Student: The target is a response regulatory domain-containing protein from Hyphomicrobiales: MAGANGKILIVEDDALIAMLLEDMLSELSYEVAGVAAGLEEALTLADSVVFDAAILDVSLAGRSSLPVAKLLDEKGKPYIFATGYGSLPDGMEESGKHVLGKPYQLHELETALAGLRINS

The starting design is a 93-residue minibinder: SSLSPAEQARARRWIRRVLRFIVRAEKYNDVGEEGMRKITDVLFWLRELLRSLHDTPQFRRNRRELMRAMRKLRRFFRREGMRAAEEELAELM

Structure prediction before any mutation:
């Protein structure tokens, strides 16, 4: 499927932002592999769902998403961080991963996902 | 008091339609920093609306704020000559 640019796992606890990301991914010809709203669900889906990359909120209901990032690193799955207003959690500056600030612009999301080179 | 299940379903469908509009408006128009600020305000109140489906007085207050944000975005589109976006937003309102 040349129009499918890859399957993306969304890790985001805010229902509206998850819906926005779904719509943006659709406009960019990506498929949504799943949506996790919490840390435990994210760890479960990262182990069980087929996906090519992830969009990872830095905080999930006040908890750090770093455990998910570490699992993705262990699995060799590329990901980008999404952050709200405020400081990045410890360790994220060292990851080398692309970081998107909320609110996301469609162009910025497209560029970040293209940088992951899912189809190369 | 909560919105009824039918009212909640209608609100969620309308919220989805507004989100799709916002993504497409950004895709087809260079809205710039000011346009993104206005879109951000609309997104903020959409989130508050979605979060208040179980609290009818709060839902009504949030809807008023959302409509104010949408009117500001509509005026921005008109001022910038983004006629299709302005007309589509008006139809959603």
């Amino acid at each position: 499927m040349a129009g499918a640019n890859g399957k993306i796992l969304i890790v985001e606890d805010d229902a509206l932002i998850a819906m926005l990301l779904e719509d943006m991914l659709s406009e960019l010809s990506y498929e949504v592999a799943g949506v996790a709203a919490g840390l435990e669900e994210a760890l479960t889906l990262a182990d069980s769902v087929v996906f090519d990359a992830a969009i990872l909120d830095v905080s999930l209901a006040g908890r750090s998403s770093l455990p998910v990032a570490k699992l993705l690193d262990e699995k060799g799955k590329p990901y980008i961080f999404a952050t709200g207003y405020g400081s990045l959690p410890d360790g994220m500056e060292e990851s080398g991963k692309h970081v998107l600030g909320k609110p996301y612009q469609l162009h910025e999301l497209e560029t970040a996902l293209a940088g992951l080179r899912i189809n190369s | 008091s909560s919105l009824s299940p039918a009212e909640q379903a209608r609100a969620r469908r309308w919220i989805r339609r507004v989100l799709r509009f916002i993504v497409r408006a950004e895709k087809y128009n260079d809205v710039g920093e000011e346009g993104m600020r206005k879109i951000t305000d609309v997104l903020f109140w959409l989130r508050e609306l979605l979060r208040s489906l179980h609290d009818t007085p709060q839902f009504r207050r949030n809807r008023r704020e959302l409509m104010r944000a949408m009117r500001k975005l509509r005026r921005f589109f008109r001022r910038e000559g983004m006629r299709a976006a302005e007309e589509e937003l008006a139809e959603l309102m």

How does it sit?

Tutor: Every structure and outcome here comes from computation, not from an assay. On binder helix 1, Leu19 lies against target Leu16, Met19 and Leu20, and Val23 nestles among target Asp23, Met24, Glu27 and Leu106. Binder Arg16 forms salt bridges with target Glu22 and Asp23, as Arg24 and Lys27 do with target Glu27. Binder Glu26 hydrogen-bonds to the backbone of target Leu106.

On binder helix 2, Met36 meets target Gln105 and Thr40 meets target Pro103. Binder Leu46, Arg47 and Leu50 gather around target Leu16, with Arg47 also bridging to target Asp14.

Student: What happens to binding with the mutations R24V and R47A?

Tutor: Predicted binding decreases sharply. Neither replacement can keep the arginines' salt bridges to target Glu27 and Asp14. That may be the cause, but there is no reliable pose to inspect.

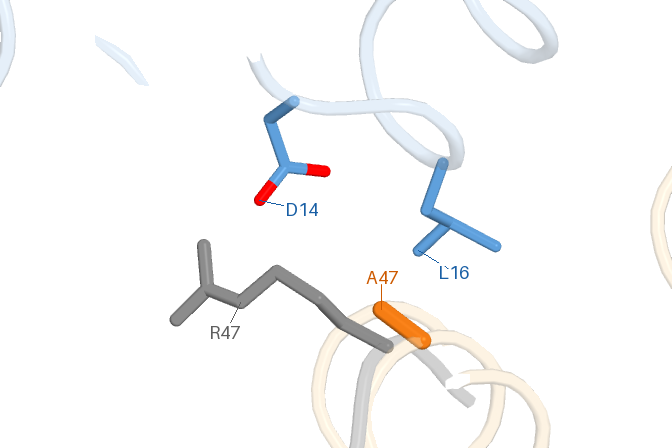
R47A overlaid on the earlier pose, with the old side chain gray, the new one orange, and target Asp14 and Leu16 blue. In every panel, a dashed line is a polar contact in that particular model; the text follows the consensus of the predictions, so the two can differ.

Student: How does predicted affinity change with L46W and R47Y?

Tutor: It falls steeply, and the pose is uncertain. Both original residues touch target Leu16, so two aromatic rings may crowd it. Tyrosine also lacks the charge to pair with target Asp14.

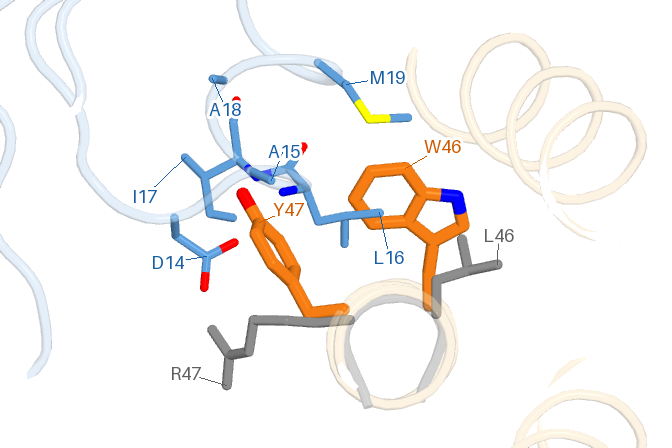
L46W and R47Y overlaid on the earlier pose, near target Asp14, Leu16 and Met19.

Student: Would L19Y with R20K leave binding unaffected?

Tutor: No, predicted binding drops a long way. Binder Tyr19 keeps target Leu16 and Leu20 but loses Met19, and Lys20 gives up a faint contact with target Asp23. The binder shifts, perhaps because tyrosine fits this hydrophobic patch less neatly than leucine.

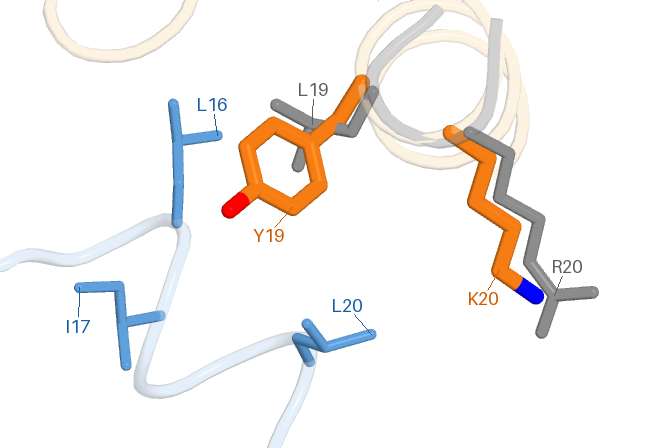
L19Y and R20K with target Leu16, Ile17 and Leu20.

Student: Is the variant with R16L and M36Y predicted to bind better?

Tutor: No, comparably, so it isn't kept. The new leucine touches target Met19 and Asp23 without arginine's salt bridges, and the tyrosine meets target Tyr85 instead of Gln105. In the shifted pose, binder Arg20 bridges to target Glu27, which may compensate.

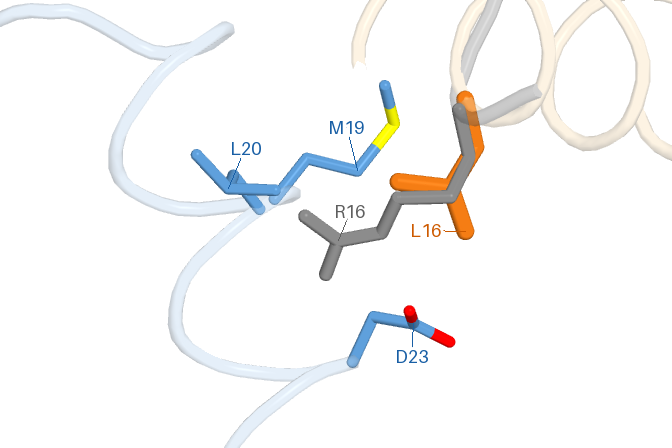
R16L with target Met19, Leu20 and Asp23.

Student: Are R16K and E26D bad news for binding?

Tutor: Yes, predicted binding suffers badly, and the binder sits differently. Its Lys16 bridges to target Asp23 but not Glu22. Binder Asp26, one carbon shorter than glutamate, loses the backbone hydrogen bond to target Leu106, so reach may matter at both positions.

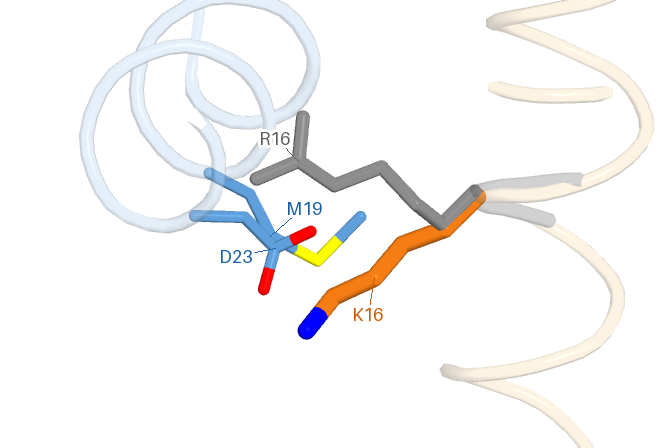
R16K with target Met19 and Asp23.

Student: True or false: I15Q with T40D would cost some binding.

Tutor: True, much predicted binding is lost. Binder Gln15 rests on target Met19, which isoleucine only grazed, but Asp40 loses target Pro103 and the pose moves. A carboxylate may be a poor neighbor for that nonpolar ring.

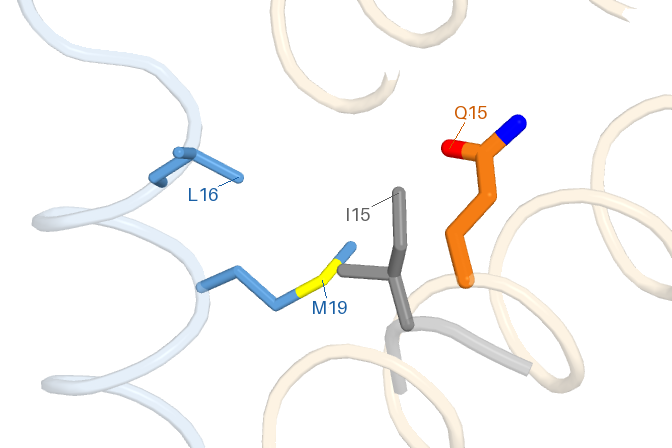
I15Q with target Leu16 and Met19.

Student: What happens with R47A and R51K?

Tutor: Predicted binding decreases. Binder Ala47 still touches target Leu16 but has no salt bridge to Asp14, while binder position 51 stays marginal. The missing bridge may let the binder slide, since its Val23 also loses packing.

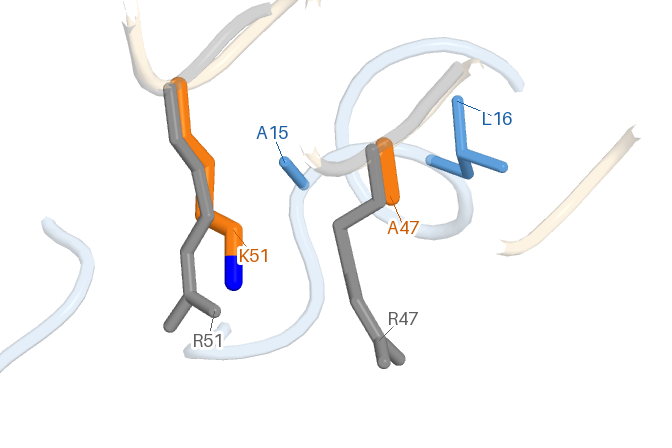
R47A and R51K with target Ala15 and Leu16.

Student: Describe the effect of V23L with L43V.

Tutor: Predicted affinity falls sharply. Where valine was well surrounded, binder Leu23 only brushes target Leu20. Binder position 43 stays peripheral, and the hydrogen bond to target Leu106 disappears. Leucine may be too large for valine's niche.

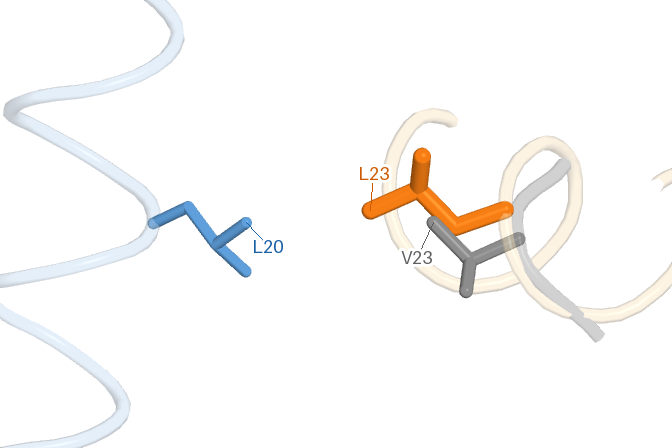
V23L with target Leu20.

Student: Is binding indifferent to R20E and L50I?

Tutor: No, it is predicted to drop. Binder Ile50 keeps target Ala15 and Leu16 and adds Met19, but binder Glu20 makes no lasting contact, and the pose shifts. The arginine sat near target Asp23, so charge repulsion is plausible.

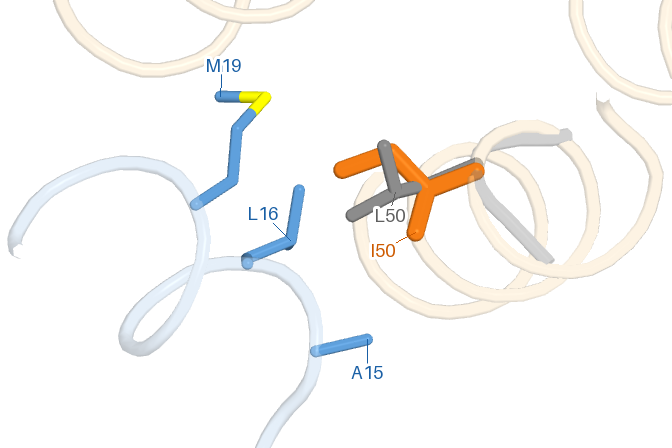
L50I with target Ala15, Leu16 and Met19.

Student: Do R20M and L46F make a better binder?

Tutor: No, a far worse one is predicted. One mutation removes a positive charge near target Asp23, and the other puts a ring where leucine met target Leu16. Without a dependable pose, the cause stays open.

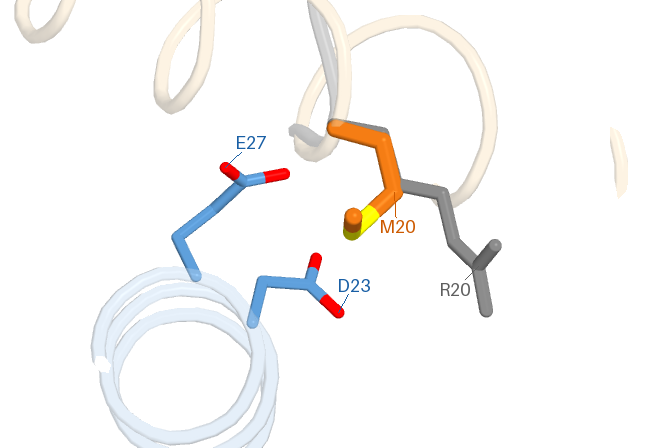
R20M overlaid on the earlier pose, near target Asp23 and Glu27.

Student: Do E26K and K27R spell trouble?

Tutor: Yes, predicted binding suffers. Binder Lys26 loses the hydrogen bond to target Leu106, and Arg27 lies against target Gln105 instead of bridging to Glu27. Lysine's charged side chain cannot accept a hydrogen bond, which may explain why the binder moves.

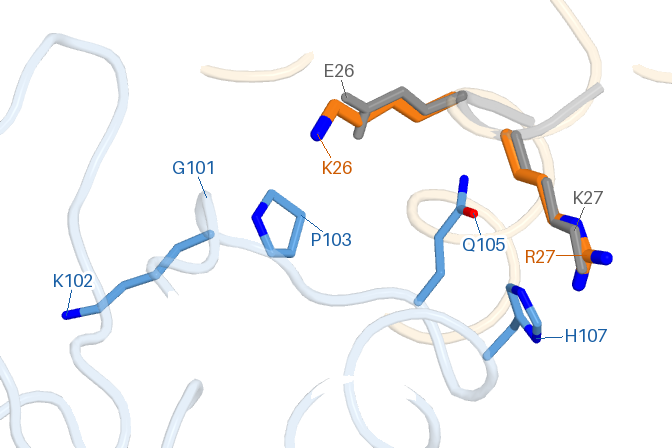
E26K and K27R with target Lys102, Pro103 and Gln105.

Student: True or false: R20Q with E26D would weaken binding.

Tutor: True, the predicted loss is large. Binder Gln20 only skims target Asp23 and Glu27. Binder Asp26 hydrogen-bonds to target Gln105 instead of the Leu106 backbone, and binder Val23 loses much of its packing. Again, aspartate may be too short.

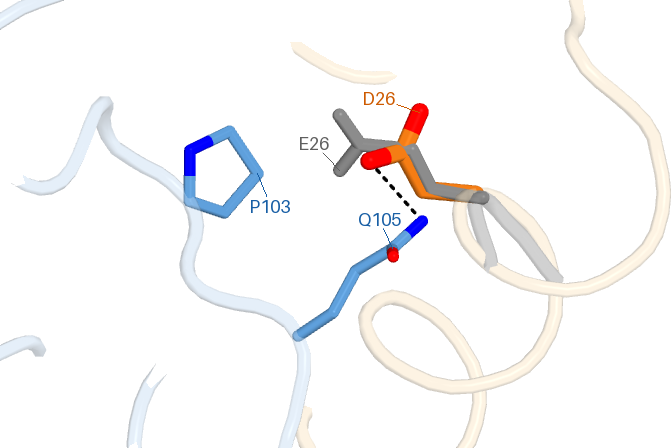
E26D with target Pro103 and Gln105.

Student: Suppose E26I and L43Q go in. What happens?

Tutor: Predicted binding decreases greatly. Binder Gln43 is marginal, like the leucine before it, while Ile26 has no stable contact. Its hydrocarbon side chain cannot hydrogen-bond to target Leu106, a likely contributor.

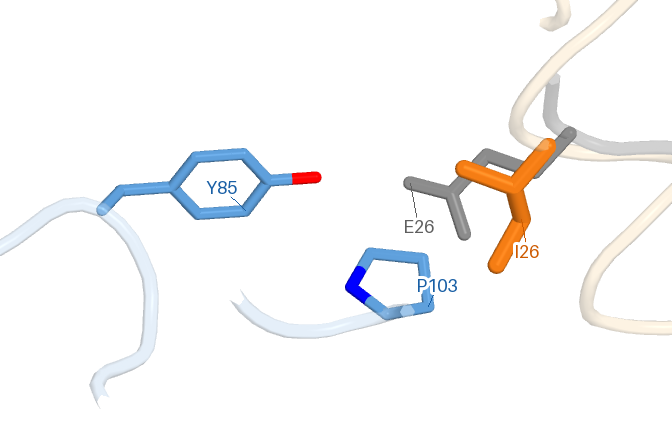
E26I with target Tyr85 and Pro103.

Student: How does affinity respond to V23S and R24T?

Tutor: Predicted affinity falls. Binder Ser23 leaves valine's niche for target Pro103 and a hydrogen bond to the Tyr104 backbone, while binder Thr24 loses the bridge to target Glu27. New salt bridges form elsewhere but apparently don't make up the difference.

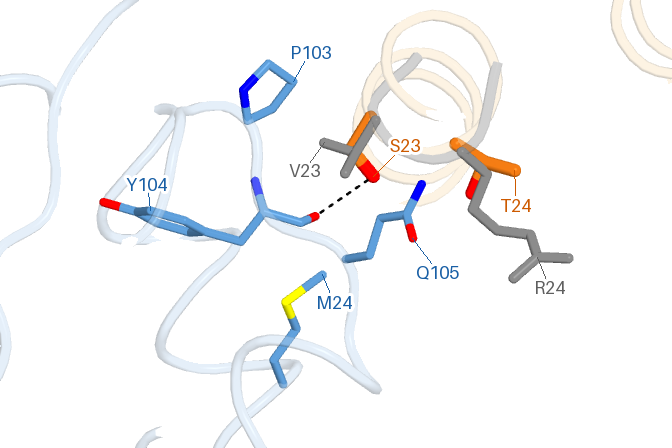
V23S and R24T with target Met24, Pro103, Tyr104 and Gln105.

Student: Would K27I with L50Y leave binding as it is?

Tutor: No, predicted binding drops steeply. Binder Tyr50 adds target Met19 to leucine's contacts, but Ile27 loses target Glu27 and Leu106. Either the missing charge or the added bulk could drive the accompanying shift.

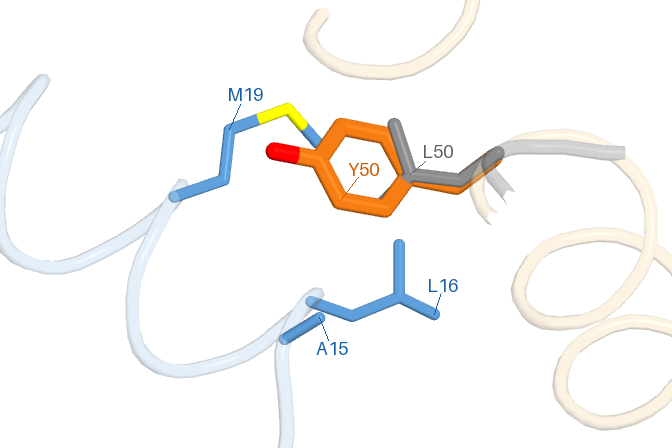
L50Y with target Ala15, Leu16 and Met19.

Student: Is the variant with M36W and R60E predicted to bind better?

Tutor: Yes, and it replaces the start as the working design. Methionine touched only target Gln105, whereas tryptophan spans target Pro103, Tyr104 and Gln105. Binder position 60, on helix 3, makes no lasting target contact either way. The broad ring covering that loop is the likelier cause, though no variant isolates it.

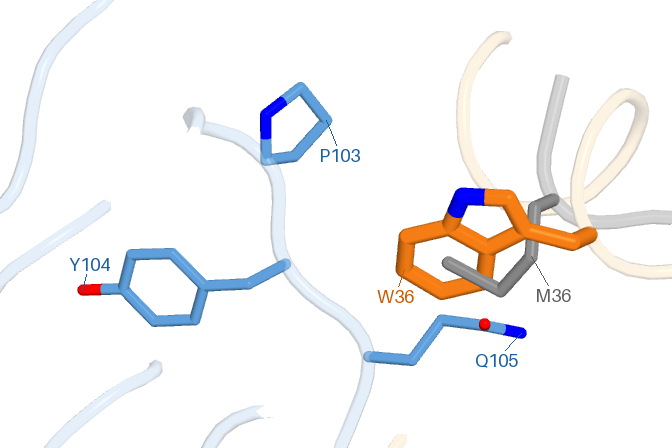
M36W with target Pro103, Tyr104 and Gln105.

Student: Is adding E26Q and K27R bad news?

Tutor: No, predicted binding rises, and both join the working design. Binder Gln26 keeps the backbone hydrogen bond to target Leu106, and Arg27 keeps the bridge to target Glu27. Glutamine offers glutamate's reach without its charge, which may suit this acidic surface, but the similar contacts don't clearly explain the gain. K27R also appeared in the losing variant with E26K, which casts suspicion on that lysine, although the background differed.

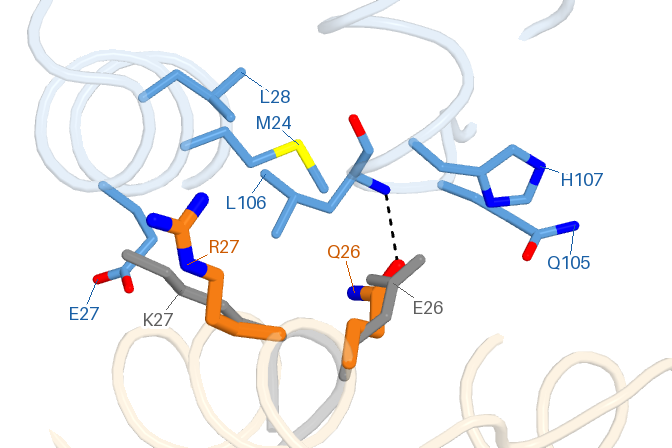
E26Q and K27R with target Glu27, Gln105 and Leu106.

Student: True or false: R16H with V23F would cost binding.

Tutor: True, predicted binding falls far below the working design's, with no trustworthy pose. Histidine is short and mostly neutral, so it probably forfeits the bridges to target Glu22 and Asp23. Phenylalanine may overfill valine's niche.

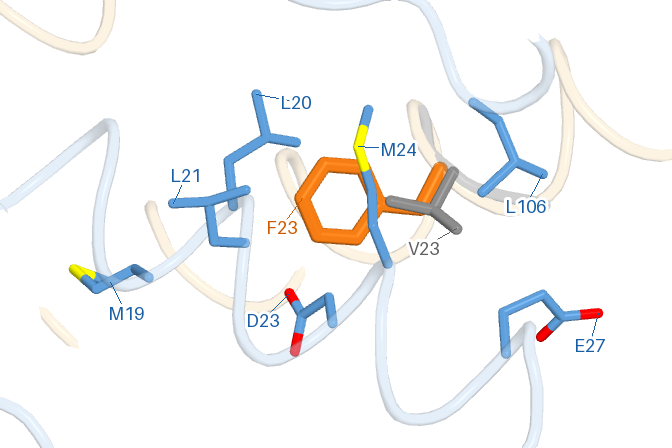
V23F overlaid on the earlier pose, near target Asp23, Met24, Glu27 and Leu106.

Student: What happens with R24K and H54N?

Tutor: Predicted binding stays about level, so neither is kept. Binder Lys24 bridges to target Glu27, which Arg24 only grazes in the working design, but binder Leu43 loses target Pro103, perhaps offsetting that. Binder position 54, in a loop, has no regular target contact before or after.

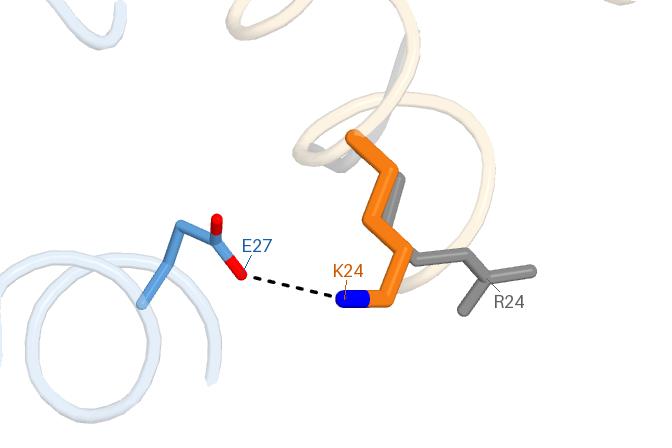
R24K with target Glu27.

Student: Which design comes out best overall?

Tutor: The one carrying E26Q, K27R, M36W and R60E, which has a confidently modelled interface and is predicted to bind far better than the start: SSLSPAEQARARRWIRRVLRFIVRAQRYNDVGEEGWRKITDVLFWLRELLRSLHDTPQFERNRRELMRAMRKLRRFFRREGMRAAEEELAELM

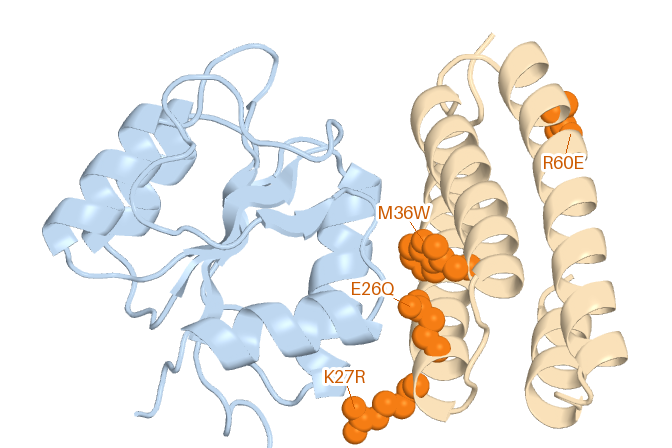
The final complex, with the target pale blue, the binder pale orange and the side chains changed by E26Q, K27R, M36W and R60E as orange spheres.

Student: So what does this target want from a binder?

Tutor: The mutations come in pairs, so individual preferences are inferences. The predictions favor an aliphatic center: binder Leu19, Leu46 and Leu50 around target Leu16, Leu43 against target Leu20 and Pro103, and a compact Val23 by target Met24 and Leu106.

Around that center, they favor positive charges facing the target's acids: binder Arg16 for target Glu22 and Asp23, Arg20 for target Asp23, Arg27 for target Glu27, and Arg47 for target Asp14. Along the target's stretch from Pro103 to Leu106, they favor a binder with broad Trp36, small neutral Thr40, and Gln26 reaching the backbone.

They argue against shorter, nonpolar or positive side chains at binder position 26, larger or polar ones at 23, acids at 20 or 40, aromatics at 19, 46 or 50, and removing the charge at 47.